# Minibinder designs against a LURP-one-related protein

The target is a LURP-one-related family protein from Bacillales.

Target sequence: MSNSPIYFTDNFFSVGLTTIYNENEEQIGSLDLKSILTSSVDILDKGGKLVIKGYFPFFSRRWRITDANDKEIGTLKQRFSFLSKKYEYETQGRAVYQVESEIFSKEYKIINEHGTLVADFKRISGFFASPAFRLTNQSDKLKNEELIAVVMGVSMITKRNNASSNSANSH

Starting binder: DLLYLNKEISKQLSGMSLQELEQMLEQMAAKKKEVDASDGEEAEDFDYGFFYNVLYLVTKIYYKKLRQQ

Computed backbone of the complex, before any changes:
């Protein structure tokens, strides 16, 4: 099982296809942003086959992750936390994972129910002149495509929260 | 980030017809009514902040298009 990091864009303000890269800048898959309003993304493998979908149901706070046939794999939700960023990834019939970061950190940790680090991701800058995520998967139970959908969910929840805090900028 | 997301949503909405915007407003109103009638899990799941943000944008663009008609 490869522990090599993978890279994909954090810039989802336009619909369209972007590339998922390994550390050697080789394509290993694609992200297809289908809708900005629902933040709907398709995750494709190297051969262009749809593997995973991620999206918000209509005005829902929960980020839903399904397989290609719309069978639910899990949901991601933000947890309240005073001085950190916390999310819970609940999988269907499998474990629950915690996604955590310190309030000013660019790095997030994905932790299983036993407190074990199973993956981490970090926002980075300068990759192809755009913000990107670097994801490292250490789990044999979570697939890379599923984890990419989790990372996208964290990004999309954050972007929605920032857009909705418009009143702070008005005052 | 705030300006970029709202700018892109507005661009998408500006590309919609008056009929499409009316349908969206109806769907949004129906969802809000459903949430208001619920108690518990549906209300906790509903993204009030994002809903009102989008409602503001849709309404602004709808009346701008209607005025130009």

All structures and binding effects described here are computed, and none is measured.

## Design 1: D1->E, Q12->R and F50->S

With D1->E, Q12->R and F50->S in the binder, the predicted binding verdict is strongly unfavorable, so the starting sequence remains the current lead. F50, in helix 4, lies against target L37, F59 and R160. Serine hydrogen-bonds to R160 but loses both hydrophobic partners. R12 leans on target I36, which Q12 only grazes, and position 1 makes no steady contact either way. The missing ring is a plausible cause, though the changes are not separated.

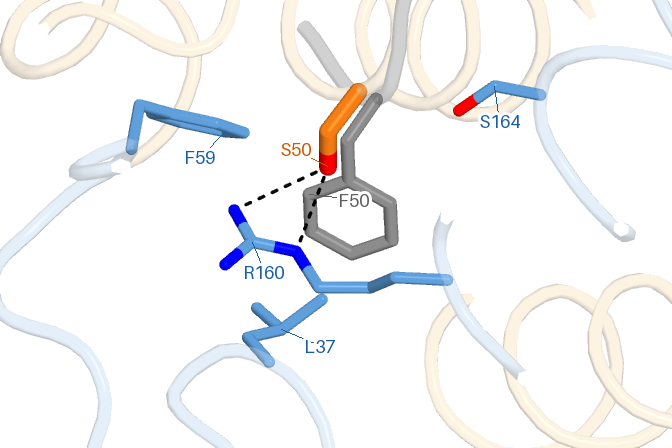
F50->S beside target L37, F59, R160 and S164, with the old side chain gray, the new one orange and target residues blue. Throughout, dashed lines are the polar contacts of just the one model drawn; the text follows the consensus of the predictions, so the two can differ.

## Design 2: E8->A

E8->A is worth a look because it improves predicted binding, and it becomes the current lead. In helix 1, glutamate and alanine both touch target F13 and I36. Alanine probably suits this greasy patch because it keeps the contacts without bringing a charge, and it also favors a helix.

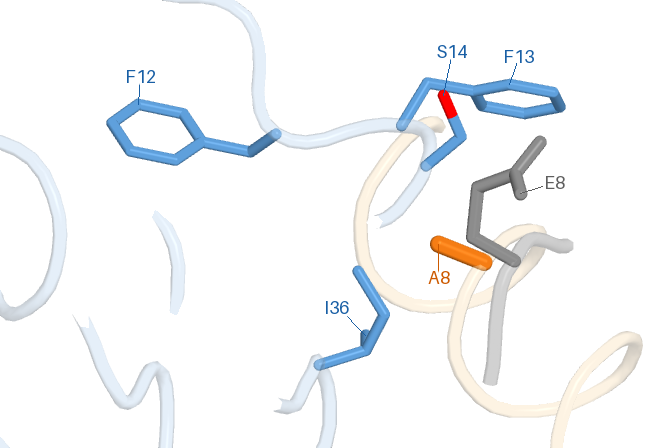
E8->A with target F12, F13, S14 and I36.

## Design 3: F50->Y and Y56->E

The F50->Y, Y56->E variant is predicted to engage the target about as strongly as the current lead, and is not kept. Y50 retains the contacts with target F59 and R160, and trades packing on L37 for a hydrogen bond to its backbone. E56 bonds to target S167, where Y56 has no steady partner, while binder N6 loses target A163. The new polar contacts bring no net gain.

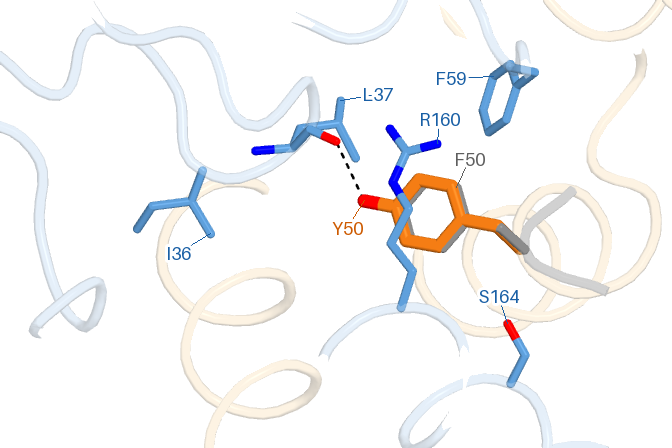
F50->Y with target I36, L37, F59, R160 and S164.

## Design 4: F46->Y

For F46->Y, the computed verdict is strongly unfavorable, and the change is dropped. Either ring at this loop position rests on target F59, with a backbone hydrogen bond to target R61. Neighboring binder D45, however, loses its hydrogen bond and packing with target S60. The added hydroxyl may disturb the loop's fit, although position 46's own contacts do not explain the loss.

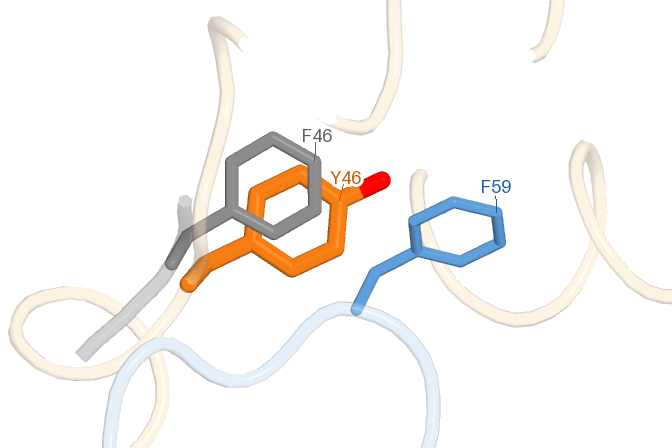
F46->Y with target F59.

## Design 5: A8->L, E44->Y and F50->Q

Together, A8->L, E44->Y and F50->Q severely impair predicted binding, and none is carried forward. No reliable bound arrangement emerges, so the new contacts are unknown. In the current lead, A8 sits against target F13 and I36, E44 makes a backbone hydrogen bond to R61, and F50 covers L37, F59 and R160. Crowding at position 8 or losing the ring at 50 could each contribute.

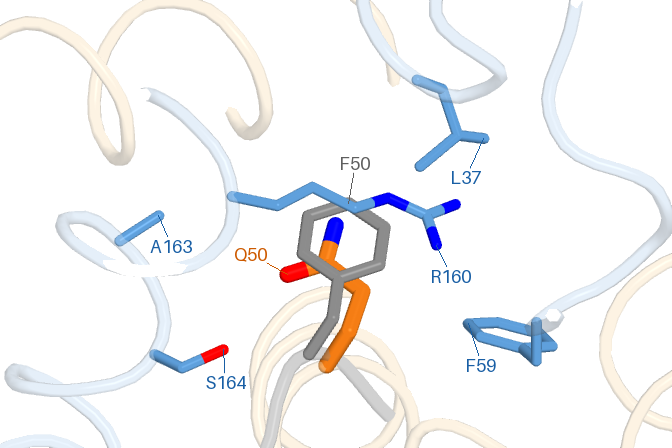
F50->Q with target L37, F59, R160, A163 and S164.

## Design 6: Q27->R and N53->F

The Q27->R, N53->F variant matches the current lead in modelled binding, so the lead stands. R27, in helix 2, lies on target F58 just as glutamine does. F53 exchanges a hydrogen bond to target S167 for packing on A163. Elsewhere, binder Y4 gains target K159, while N6 loses target A163 and A8 loses target F13. These trades may simply cancel.

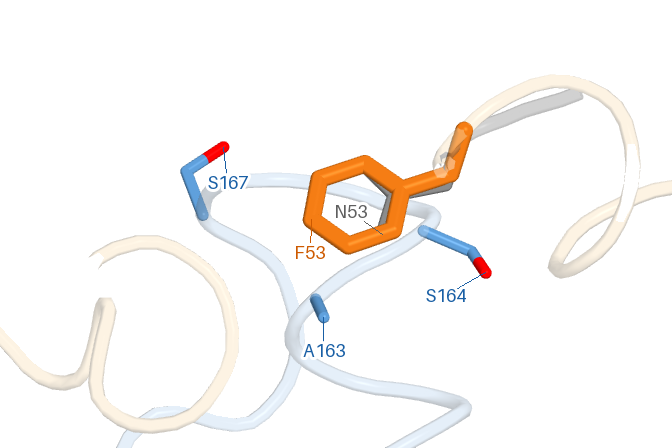
N53->F with target A163, S164 and S167.

## Design 7: F50->D

Looking at F50->D, the predicted verdict is unfavorable, and phenylalanine stays. Aspartate forms a salt bridge with target R160 and still touches F59, but gives up L37 and the backbone hydrogen bond to S164. Binder L5 also loses target R160. This lone change suggests that a charge pair cannot replace a broad ring in a largely hydrophobic site.

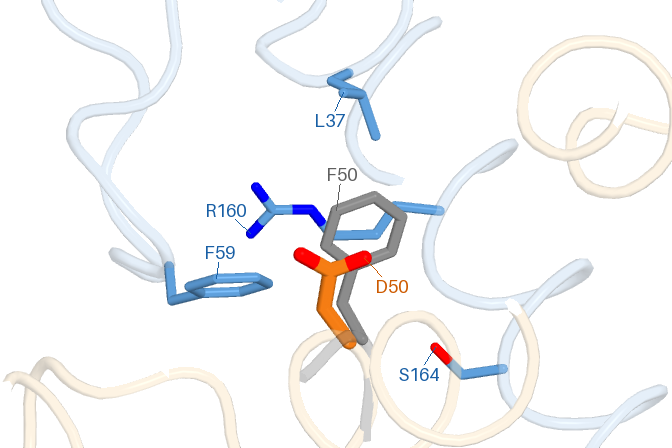
F50->D with target L37, F59, R160 and S164.

## Design 8: L3->Q

L3->Q hardly moves predicted binding and is not adopted. L3, early in helix 1, has no steady partner, and glutamine only brushes target N166. The position seems too peripheral for this swap to matter.

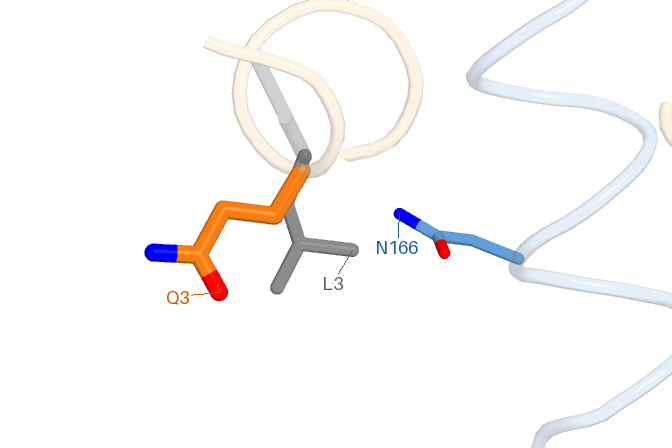
L3->Q with target N166.

## Design 9: Y4->H, D47->N and F50->Y

The variant with Y4->H, D47->N and F50->Y is expected to bind about as well as the current lead, which is retained. H4 keeps tyrosine's contact with target F13. In the loop, N47 loses the salt bridge to target R160 but preserves the backbone pairing with F59 and the packing on R61. Y50 again bonds to the backbone of target L37. Tyrosine looks tolerable at 50, and the salt bridge may be dispensable.

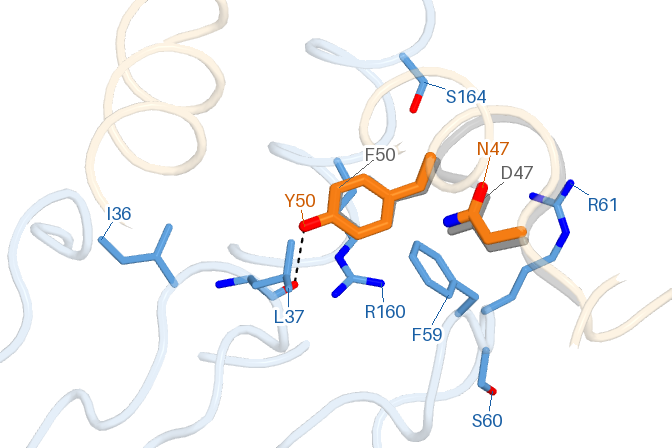
F50->Y and D47->N with target I36, L37, F59, S60, R61, R160 and S164.

## Design 10: L5->F and Q12->E

For L5->F with Q12->E, the computed verdict is favorable, and the pair joins A8 in the current lead. F5 keeps leucine's contacts with target K159, R160 and A163 and also reaches I36. Further along helix 1, Q12 hydrogen-bonds to the backbone of target I36; E12 does so too, and adds bonds to S35 and the L37 backbone. Binder N6 loses target A163. Wider hydrophobic coverage and a carboxylate that accepts several hydrogen bonds could both help.

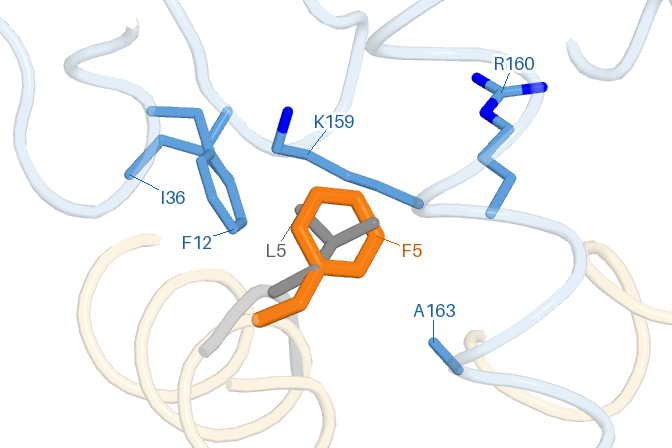
L5->F with target F12, I36, K159, R160 and A163.

## Design 11: L2->A, M24->Y and D47->N

The combination of L2->A, M24->Y and D47->N improves predicted binding, and all three enter the current lead. M24, in helix 2, touches only target L37, whereas Y24 spans L37, F58 and F59. A2 keeps leucine's contacts with target N162 and N166. N47 again gives up the salt bridge to target R160 while holding its backbone pairing, and binder F50 loses target L37. Aromatic packing by Y24 is an appealing explanation, but it is not tested alone.

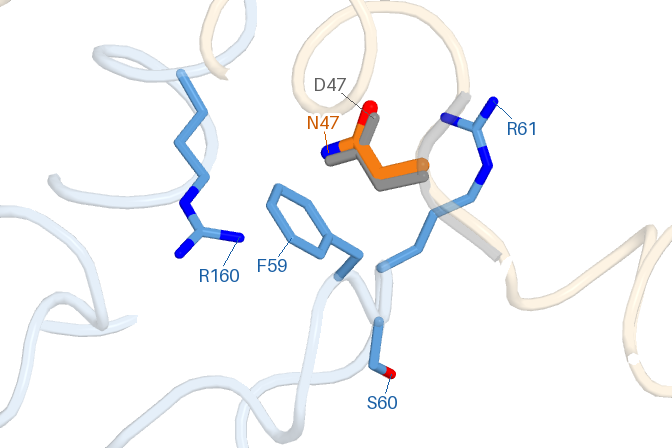
D47->N with target F59, S60, R61 and R160.

## Design 12: N6->V and M28->W

The N6->V, M28->W variant is predicted to engage the target far less strongly than the current lead, and is set aside. Position 6 only skims target A163 with either residue. W28 adds target L37 to methionine's contact with F59, but binder Y24, one helical turn away, loses L37, F58 and F59. The bulky indole may push its neighbor off the patch.

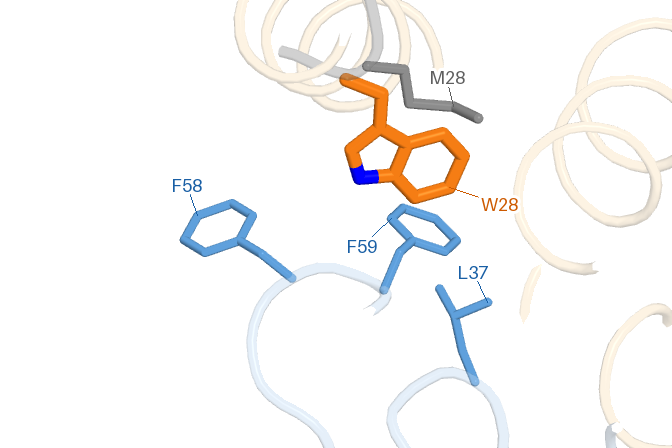
M28->W with target L37, F58 and F59.

## Design 13: F46->Y

With F46->Y on the updated lead, the predicted verdict is unfavorable, and F46 is retained. Tyrosine again keeps the contact with target F59 and the backbone bond to R61. Binder D45 stops packing against target S60, while N53 gains a hydrogen bond to target S167. Seeing D45 disturbed in both backgrounds supports the idea that this loop accommodates the hydroxyl poorly.

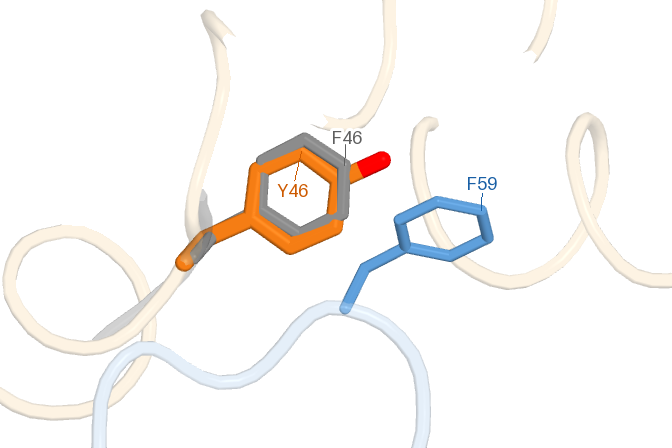
F46->Y with target F59.

## Design 14: E12->Q and F46->H

E12->Q with F46->H impairs modelled binding, so neither is kept. Q12 preserves glutamate's hydrogen bonds to target S35 and the I36 and L37 backbone, losing only the packing on S35. H46 holds the backbone bond to target R61 but no longer rests on F59. Contacts gained by binder N6, L13 and G49 do not compensate. The smaller, more polar ring at 46 is the likelier culprit, though the lost charge at 12 may matter.

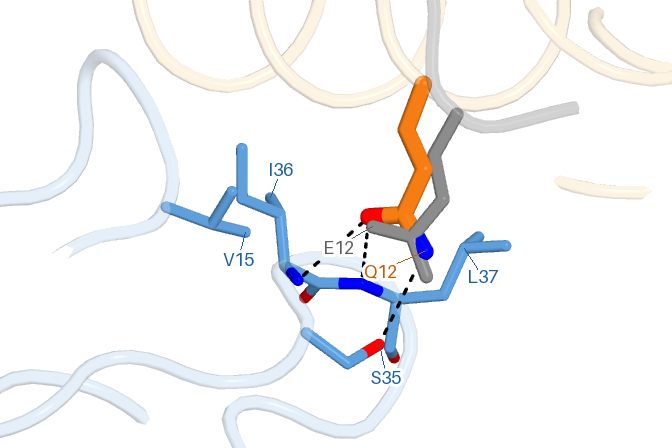
E12->Q with target V15, S35, I36 and L37.

## Design 15: A8->G and E44->A

The A8->G, E44->A variant has about the same predicted binding as the current lead, which stays. Without the methyl group, G8 scarcely reaches target F13 and I36, but binder I9 picks up I36, perhaps compensating. Position 44, in helix 3, only grazes target R61 before and after, and binder A2 loses target N166. Smallness may matter more at position 8 than its own packing does.

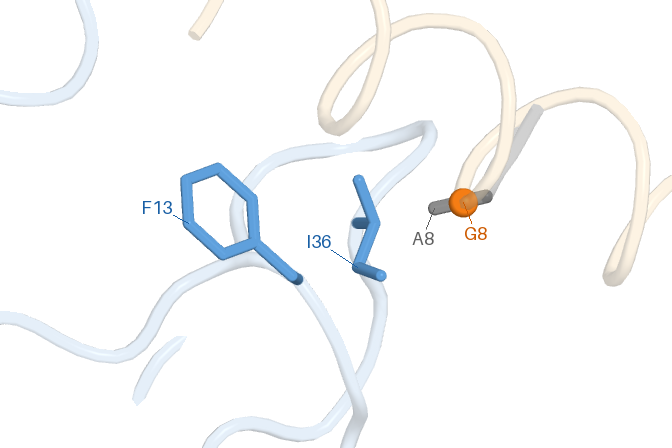
A8->G with target F13 and I36.

## Design 16: D45->Y and N53->Q

Looking at D45->Y with N53->Q, the computed verdict is unfavorable, and both are dropped. Y45, in helix 3, keeps the backbone pairing with target R61 and the contact with R62, but loses aspartate's hydrogen bond and packing with S60. Q53 shifts from target S167 to S164, and binder F50 loses its backbone bond to that serine. Either lost hydrogen bond could contribute.

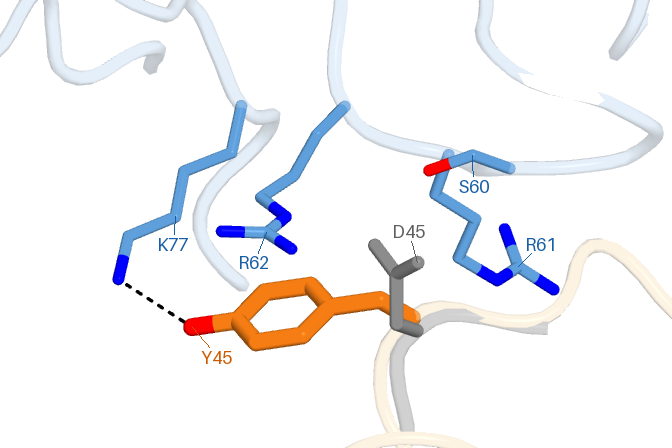
D45->Y with target S60, R61, R62 and K77.

## The overall best design

Design 11 is the best overall, carrying L2->A, L5->F, E8->A, Q12->E, M24->Y and D47->N. It is predicted to bind far better than the start, with a confidently modelled interface.

Final binder: DALYFNKAISKELSGMSLQELEQYLEQMAAKKKEVDASDGEEAEDFNYGFFYNVLYLVTKIYYKKLRQQ

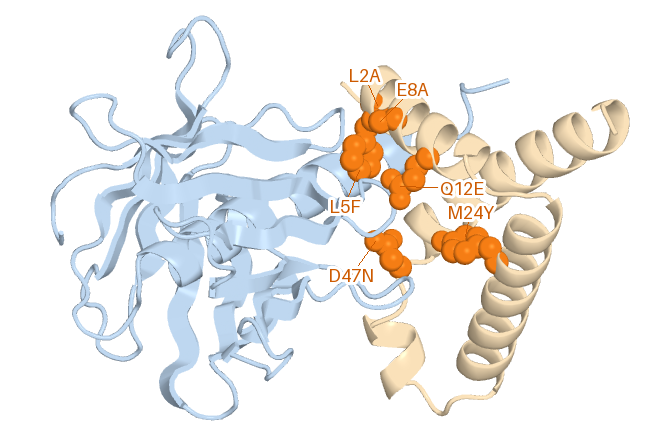
The whole final complex, with the target pale blue, the binder pale orange and side chains that differ from the start as orange spheres.

## What this target wants from a binder

The predictions favor hydrophobic cover over target L37, F58 and F59, supplied by binder Y24, M28, F46, F50, F51 and V54, with Q27 and K31 flanking F58. Single changes support phenylalanine over tyrosine at 46 and over aspartate at 50. Only designs with an aromatic ring at 50 hold their ground.

Along helix 1, they favor a small, uncharged residue at 8, facing target F13 and I36. They also favor F5, reaching from target I36 to K159, R160 and A163, together with E12 accepting hydrogen bonds around S35 to L37. Those two, like Y24, gain their support only in combination.

Binder residues 45 to 47 hold target F59 to R61 through backbone hydrogen bonds, and the better designs preserve the bond from D45 to target S60. The salt bridge from position 47 appears optional, and positions 3 and 56 appear tolerant.

The predictions argue against swapping the rings at 46 or 50 for smaller polar groups and, less certainly, against bulk at 28 or 45. A new hydrogen bond or salt bridge seems a poor trade when it costs hydrophobic packing.